# Mutating a helical minibinder against a Delftia DUF4440 protein

We start with an arginine-rich, three-helix minibinder of 91 residues, which has no well-defined placement on its target, a DUF4440 domain-containing protein from Delftia.

Here is the target: MVNNMAMAQLPDLDMHGGDDHLLQHLQALEVRLHDPQVRSDAGQLQALLHEGFLEFGRSGGVHDKADTVGSLGAAVQPQPPLQLVADGFALARLGPDSALLTYRSASVAEDGTAGRHTLRSSVWLRTALGWQMRFHQGTPTAPFDLAASMP

And the starting binder: NEILRRLLRRVRRALRRIRRRIRYYARRARRSGGRRARRKLRRYRIQYLLFRQFKYAIRSMMEEGNSTEAQRRQLAARLQRYQRALARAEQ

Predicted starting complex, target first:
Amino acid sequence: MVNNMAMAQLPDLDMHGGDDHLLQHLQALEVRLHDPQVRSDAGQLQALLHEGFLEFGRSGGVHDKADTVGSLGAAVQPQPPLQLVADGFALARLGPDSALLTYRSASVAEDGTAGRHTLRSSVWLRTALGWQMRFHQGTPTAPFDLAASMP
Amino acid sequence: NEILRRLLRRVRRALRRIRRRIRYYARRARRSGGRRARRKLRRYRIQYLLFRQFKYAIRSMMEEGNSTEAQRRQLAARLQRYQRALARAEQ
């Protein structure tokens, strides 16, 4: 089925810069927030999270920016080694300074087993400080094949 | 920044190698009796996603231009761990 391969690919090269550039940019910022080093750095969180940041976590918890930044001071480093792996990023502009980014994720152990499959959405706002995440939601979902839509 | 550019080149090289392995095992997986090839394909697809995430993190850090030396050293250590995992997948 040719359609499955076409749906799996990012849009054509962004010769004109528009939504392809923004998708790549927001995807990079989103993935930075998955990085434990970034999540333990109050300065980076302050820069990436909007003052009104709100999250509905995959377990049903509700967290704001203060909750997210504040957890740094209490944390012993989390046990290694689950890596969050994300795929299927898509961008929808909601306005000139707002965008919806959707994707799916799984946590992958060192031996390659995947679990915690999650559908994810984030709203990003452009502010004087750059693009900042205003909202995130994770929704548990059934297992899926990682990178099955690769070109 | 020279350190980040070096790390990015290493990640891009690994991604090219991983994509070649994905193409190779995708062809093998279509054959009857291709169970081992399908297992290899799944492992390489996971490795591709991990290295691509690493690439995006490096590019974001370069675009902002405010990384510290400690952050860059930790990024290098993470890359070394990913490269060891890739070597295991290639066996």

Every structure and binding effect here is computed, not measured. We compare each variant with the reference, the best design so far. Mutations are always in the binder.

## Ala57 to Lys, Arg78 to Gln, Tyr82 to Phe

Ala57 is on helix 2, the other two on helix 3, all without assignable contacts. The combination is predicted to be neutral. The placement remains uncertain, and we keep the starting design.

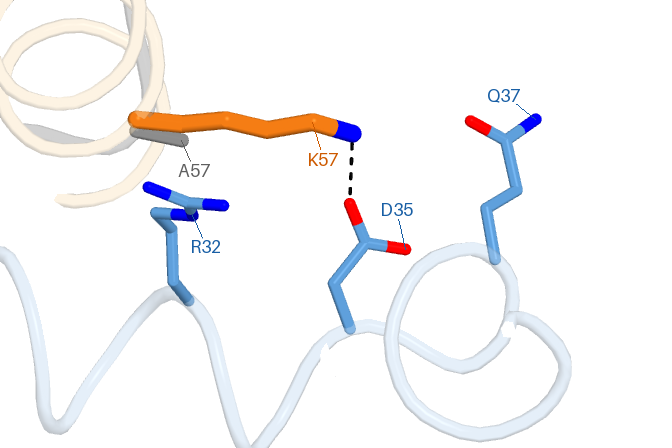
Ala57 to Lys near target Arg32, Asp35 and Gln37, with the old side chain gray, the new one orange and target residues blue. Here and below, any dashes link polar atoms that lie close in one sampled model; only those that persist from model to model count as bonds in the text.

## Arg45 to Phe, Ile46 to Gln, Arg78 to Tyr

Two neighbors on helix 2 change along with Arg78, none with a known partner. Predicted binding is weaker. Without a reliable pose, we cannot say why.

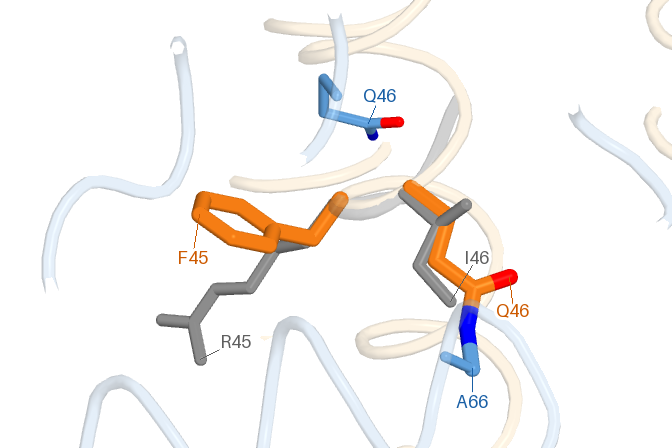
Arg45 to Phe and Ile46 to Gln near target Gln46 and Ala66, with the old binder overlaid on the new pose.

## Arg45 to Glu

Here we reverse the charge of Arg45, whose contacts are undefined. The mutation is predicted to be neutral. The binder still does not settle, and the reference stands.

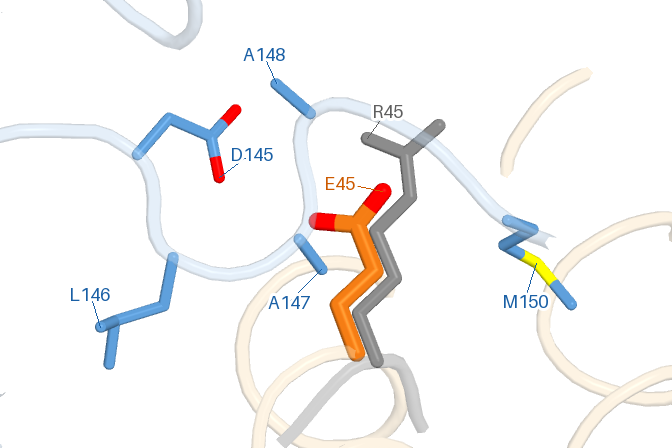
Arg45 to Glu near target Asp145, Leu146, Ala147, Ala148 and Met150.

## Leu50 to His

Leu50, on helix 2 and with no established partner, becomes a polar ring. This is predicted to diminish binding. Lost hydrophobic surface may matter, though no dependable pose supports that guess.

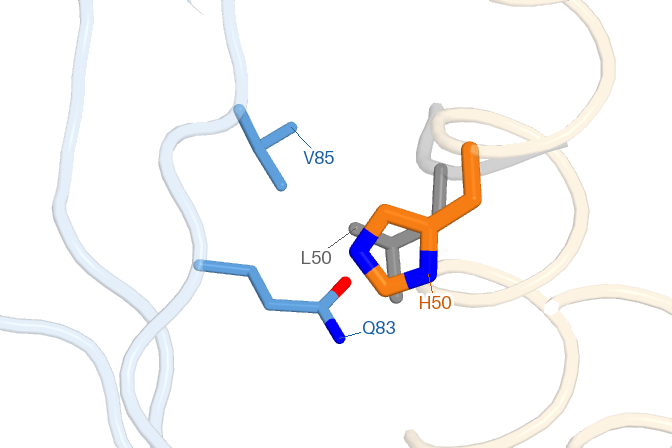
Leu50 to His near target Gln83 and Val85.

## Tyr48 to Glu

An acid replaces Tyr48, also on helix 2 with unresolved contacts. The swap is predicted to be harmful. The placement stays ambiguous, leaving the cause open.

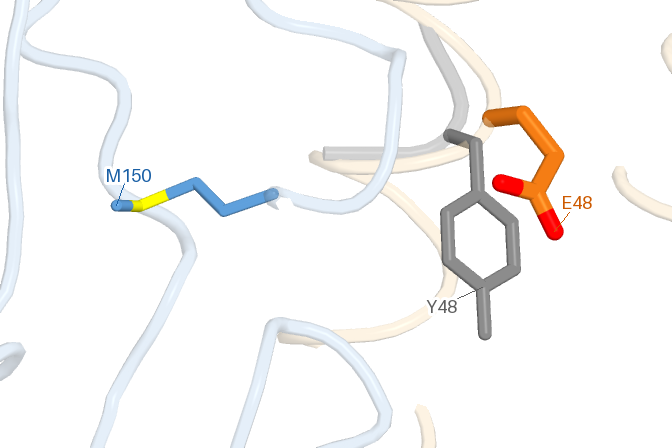
Tyr48 to Glu near target Met150.

## Leu50 to Gly, Arg52 to Gln, Tyr82 to Lys

These mutations remove a hydrophobic side chain, a charge and a ring, none with defined contacts. Together they are predicted to be deleterious. Glycine may loosen helix 2, but we cannot separate the effects.

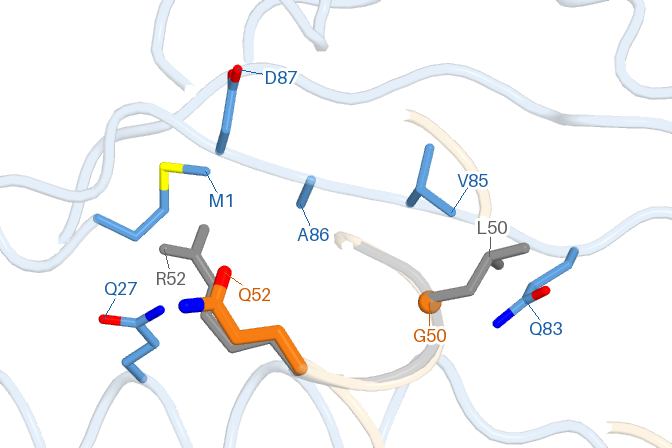
Leu50 to Gly and Arg52 to Gln near target Met1, Gln27, Gln83, Val85, Ala86 and Asp87.

## Arg78 to Lys

Arg78, with no identifiable partner, changes shape but stays positive. The modelled interface improves, giving us a new reference. The binder now takes a defined position, with Lys78 forming a salt bridge to target Asp35. Arginine carries the same charge, so perhaps the smaller lysine simply fits better.

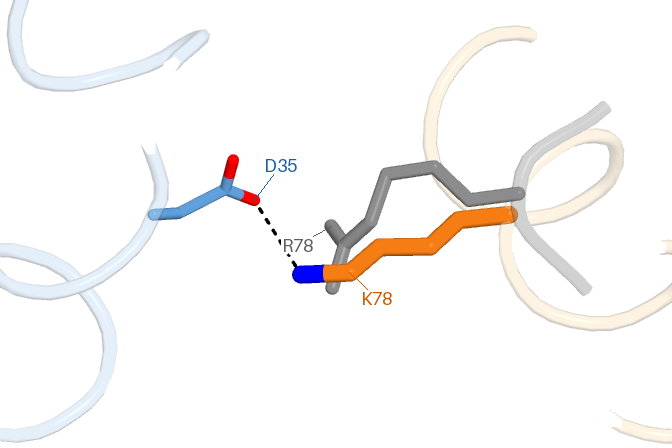
Arg78 to Lys beside target Asp35.

## Ile22 to Leu, Arg52 to Asn, Glu64 to Leu

Ile22, on helix 1, rests against target Met150. On helix 2, Arg52 grazes target Gln27 and Glu64 pairs with target Arg32. Predicted binding is much weaker, and the defined pose disappears. Leucine cannot make that salt bridge, a plausible cause, although the other mutations may contribute.

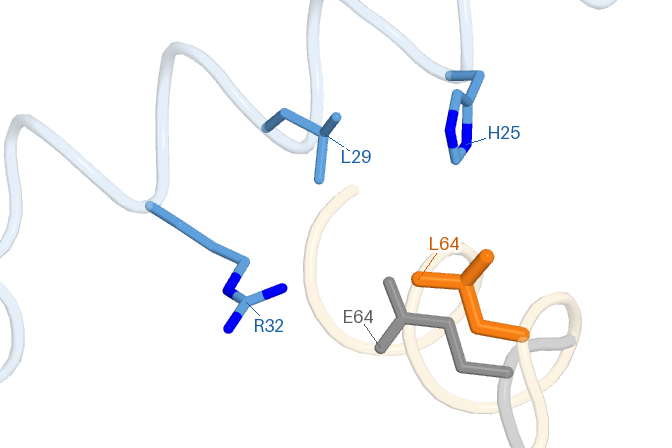
Glu64 to Leu near target His25, Leu29 and Arg32.

## Leu50 to Lys

In this reference, Leu50 lies against Gln83 and Val85 on a target strand. Lysine is predicted to diminish binding sharply. The binder loses its placement, probably because a charged group is a poor cover for the nonpolar valine.

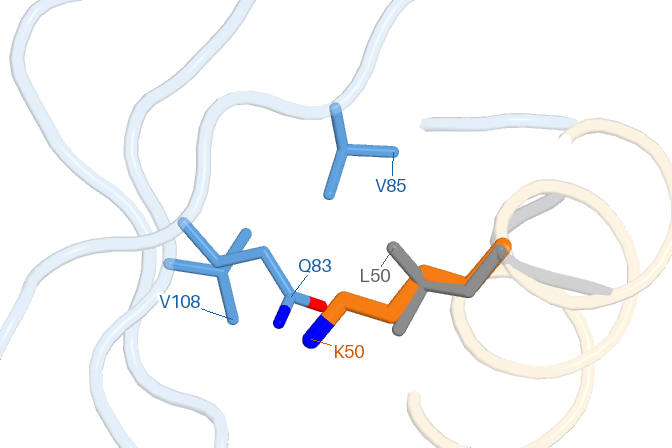
Leu50 to Lys, overlaid on the earlier pose, near target Gln83, Val85 and Val108.

## Met61 to Leu

Met61, on helix 2, makes no consistent target contact. Leucine is predicted to be beneficial, and we carry it forward with Lys78.

Leu61 only brushes target Arg32 and Gln44, but contacts shift elsewhere. Binder Gln53 gains a hydrogen bond to the backbone of target Leu84, while Arg45 and Leu49 take over from Ile22 on target Met150. Arg45 leaves target Ala148, and Ile46 leaves target Leu146. The benefit may come from this reseating of the helix.

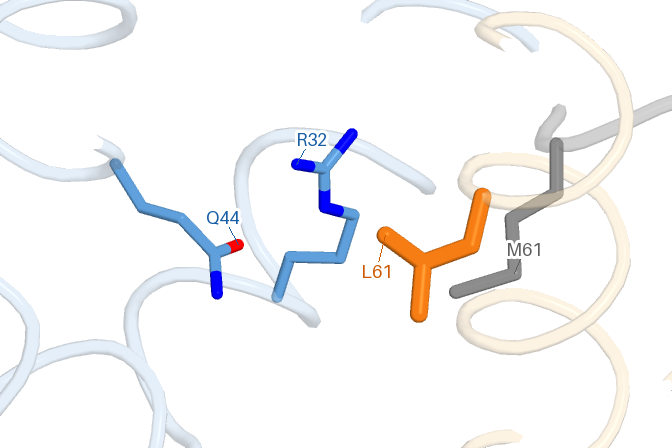
Met61 to Leu near target Arg32 and Gln44.

## Arg45 to Lys, Tyr48 to His, Glu63 to His

Arg45 contacts target Ala147 and Met150, Tyr48 leans on Met150, and Glu63 skims target His25. The modelled interface deteriorates. All three replacements keep the same partners, so the contacts do not explain the loss.

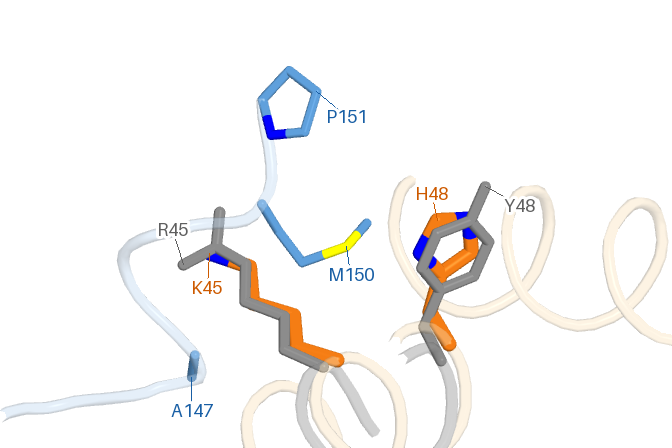
Arg45 to Lys and Tyr48 to His near target Ala147, Met150 and Pro151.

## Leu49 to Tyr

Leu49, on helix 2, nestles among target Val85, Leu146 and Met150. Tyrosine is predicted to be very harmful. No reliable pose survives, which suggests that this hydrophobic niche cannot accommodate a long, rigid ring with a polar tip.

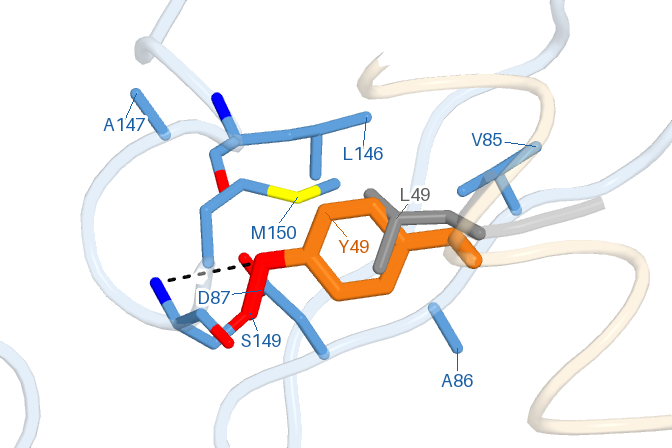
Leu49 to Tyr near target Val85 to Asp87, Leu146, Ala147, Ser149 and Met150.

## Tyr56 to Trp, Ala57 to Thr, Ala85 to Gln

On helix 2, Tyr56 covers target Gln27 and Ala28, and Ala57 just reaches target Arg32. Ala85, on helix 3, has no regular partner. The set is predicted to boost binding greatly, and all three mutations join the reference.

Trp56 keeps tyrosine's partners and adds target Val31 and Phe89, its larger ring spanning more hydrophobic surface. Thr57 presses against target Arg32, and Gln85 hydrogen-bonds to target Gln83. Binder Ile22 returns to target Met150 as Arg45 and Leu49 leave it, and Leu49 picks up target Ala147. Each mutation adds contact, so none gets sole credit.

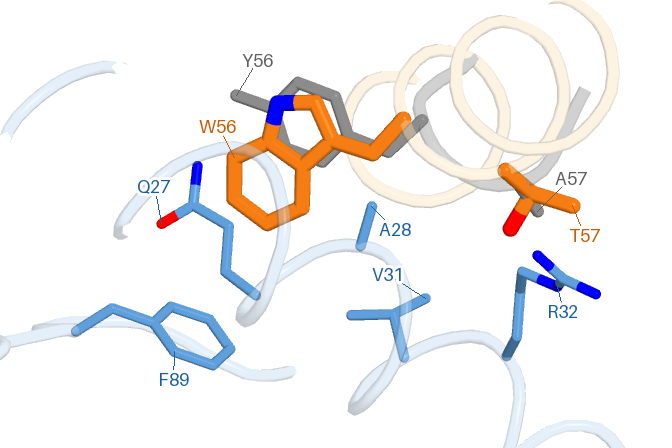
Tyr56 to Trp and Ala57 to Thr near target Gln27, Ala28, Val31, Arg32 and Phe89.

## Gln53 to Asn, Trp56 to Phe, Glu64 to Ala

Gln53 lies on target Val31 and Val85 and hydrogen-bonds to the backbone of Leu84 and Ala86. Trp56 spans the patch we just saw, and Glu64 pairs with target Arg32. Predicted binding is far weaker.

Asn53 retains only Val31, apparently too short to reach the strand. Phe56 misses Val31 and Phe89, Ala64 loses the salt bridge, and binder Leu61 slips off Arg32. Any of these losses could matter.

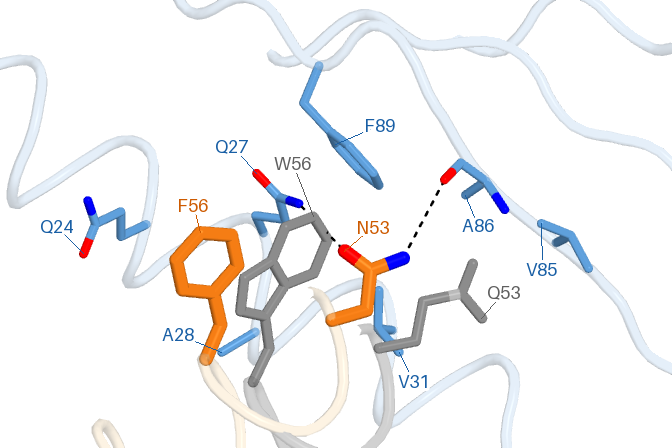
Gln53 to Asn and Trp56 to Phe near target Gln24, Gln27, Ala28, Val31, Val85, Ala86 and Phe89.

## Leu50 to Lys, Arg59 to Met, Gln74 to Lys

Leu50 sits on target Gln83 and Val85, Arg59 grazes target Gln24, and Gln74, on helix 3, hydrogen-bonds to target Gln37. The modelled interface deteriorates badly.

Lys50 hardly reaches its partners, Met59 has no stable contact, and Lys74 touches Gln37 without the hydrogen bond. Packing around target Met150 also rearranges. Lys50 is a likely contributor, given its earlier result alone.

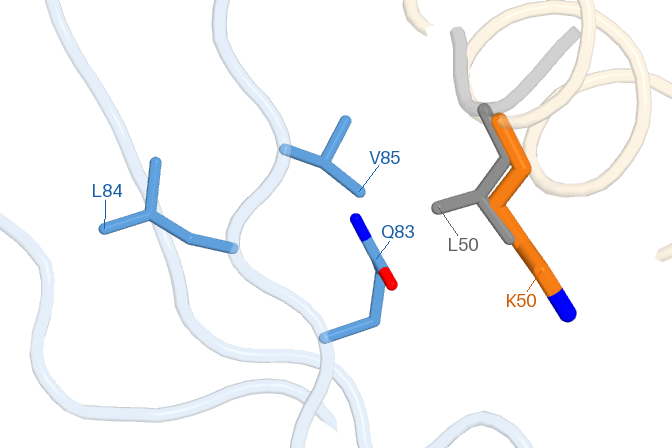
Leu50 to Lys near target Gln83, Leu84 and Val85.

## Arg19 to Tyr, Gln53 to Gly, Leu61 to Ala

Arg19, on helix 1, brushes target Met150, Gln53 grips the target strand's backbone, and Leu61 rests on target Arg32. These mutations are predicted to be strongly deleterious.

Tyr19 settles against target Met150 and Pro151. Binder Arg23 and Arg45 also reach Pro151, and Arg59 hydrogen-bonds to target Gln24. But Gly53 loses the strand's hydrogen bonds and Ala61 loses Arg32. The peripheral gains apparently cannot offset those losses.

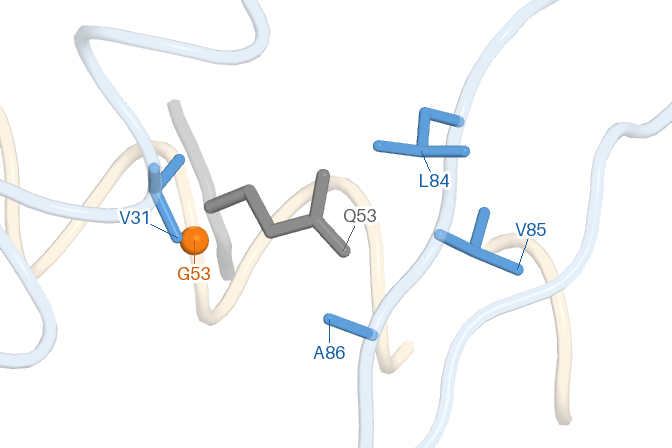
Gln53 to Gly near target Val31, Leu84, Val85 and Ala86.

## Arg52 to Phe

Arg52 makes only glancing contact with target Ala86 and Asp87. With phenylalanine, predicted binding is much weaker.

Phe52 merely skims target Gln27. Binder Trp56 gains target Gln24, but Arg45 loses its hydrogen bond to the backbone of target Ala147, Leu49 loses Ala147, and Gln53 loses target Val85. Arginine's charge near Asp87 may help position the helix despite so little direct contact.

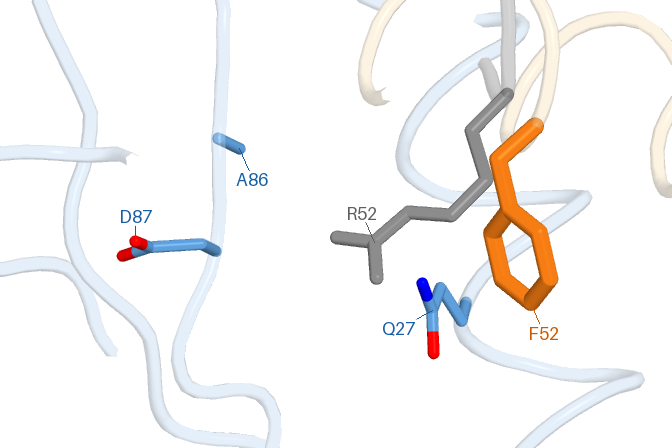
Arg52 to Phe near target Gln27, Ala86 and Asp87.

## What this target wants

The best design carries Arg78 to Lys, Met61 to Leu, Tyr56 to Trp, Ala57 to Thr and Ala85 to Gln. It has a well-defined modelled interface and far stronger predicted binding than the start.

Its sequence: NEILRRLLRRVRRALRRIRRRIRYYARRARRSGGRRARRKLRRYRIQYLLFRQFKWTIRSLMEEGNSTEAQRRQLAAKLQRYQRQLARAEQ

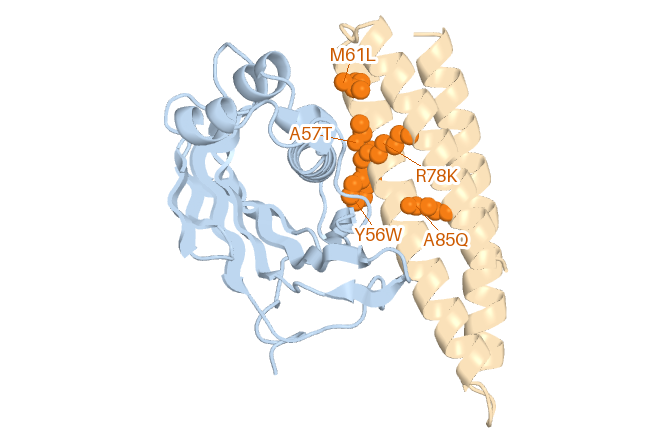
The final complex, with the target pale blue, the binder pale orange and the mutated side chains as orange spheres.

The predictions favor binder helix 2 as the main contact surface. Aliphatic Ile46, Leu49 and Leu50 cover the patch formed by target Val85, Val108 and Leu146, while Ile22 and Tyr48 meet Met150. Position 53 appears to need glutamine's reach to bond with the target strand's backbone, and position 56 a large ring that extends to target Val31 and Phe89.

Around this core, the models favor matched polar partners. Glu64 pairs with target Arg32, supported by Thr57, Ser60 and Leu61. On helix 3, Lys78 pairs with target Asp35, and Gln74 and Gln85 hydrogen-bond to target Gln37 and Gln83.

The predictions argue against tyrosine at 49, lysine or histidine at 50, and phenylalanine at 52. Shortening Gln53, shrinking Trp56 and removing the charge of Glu64 also look unfavorable, though we have seen those only in combination with other mutations.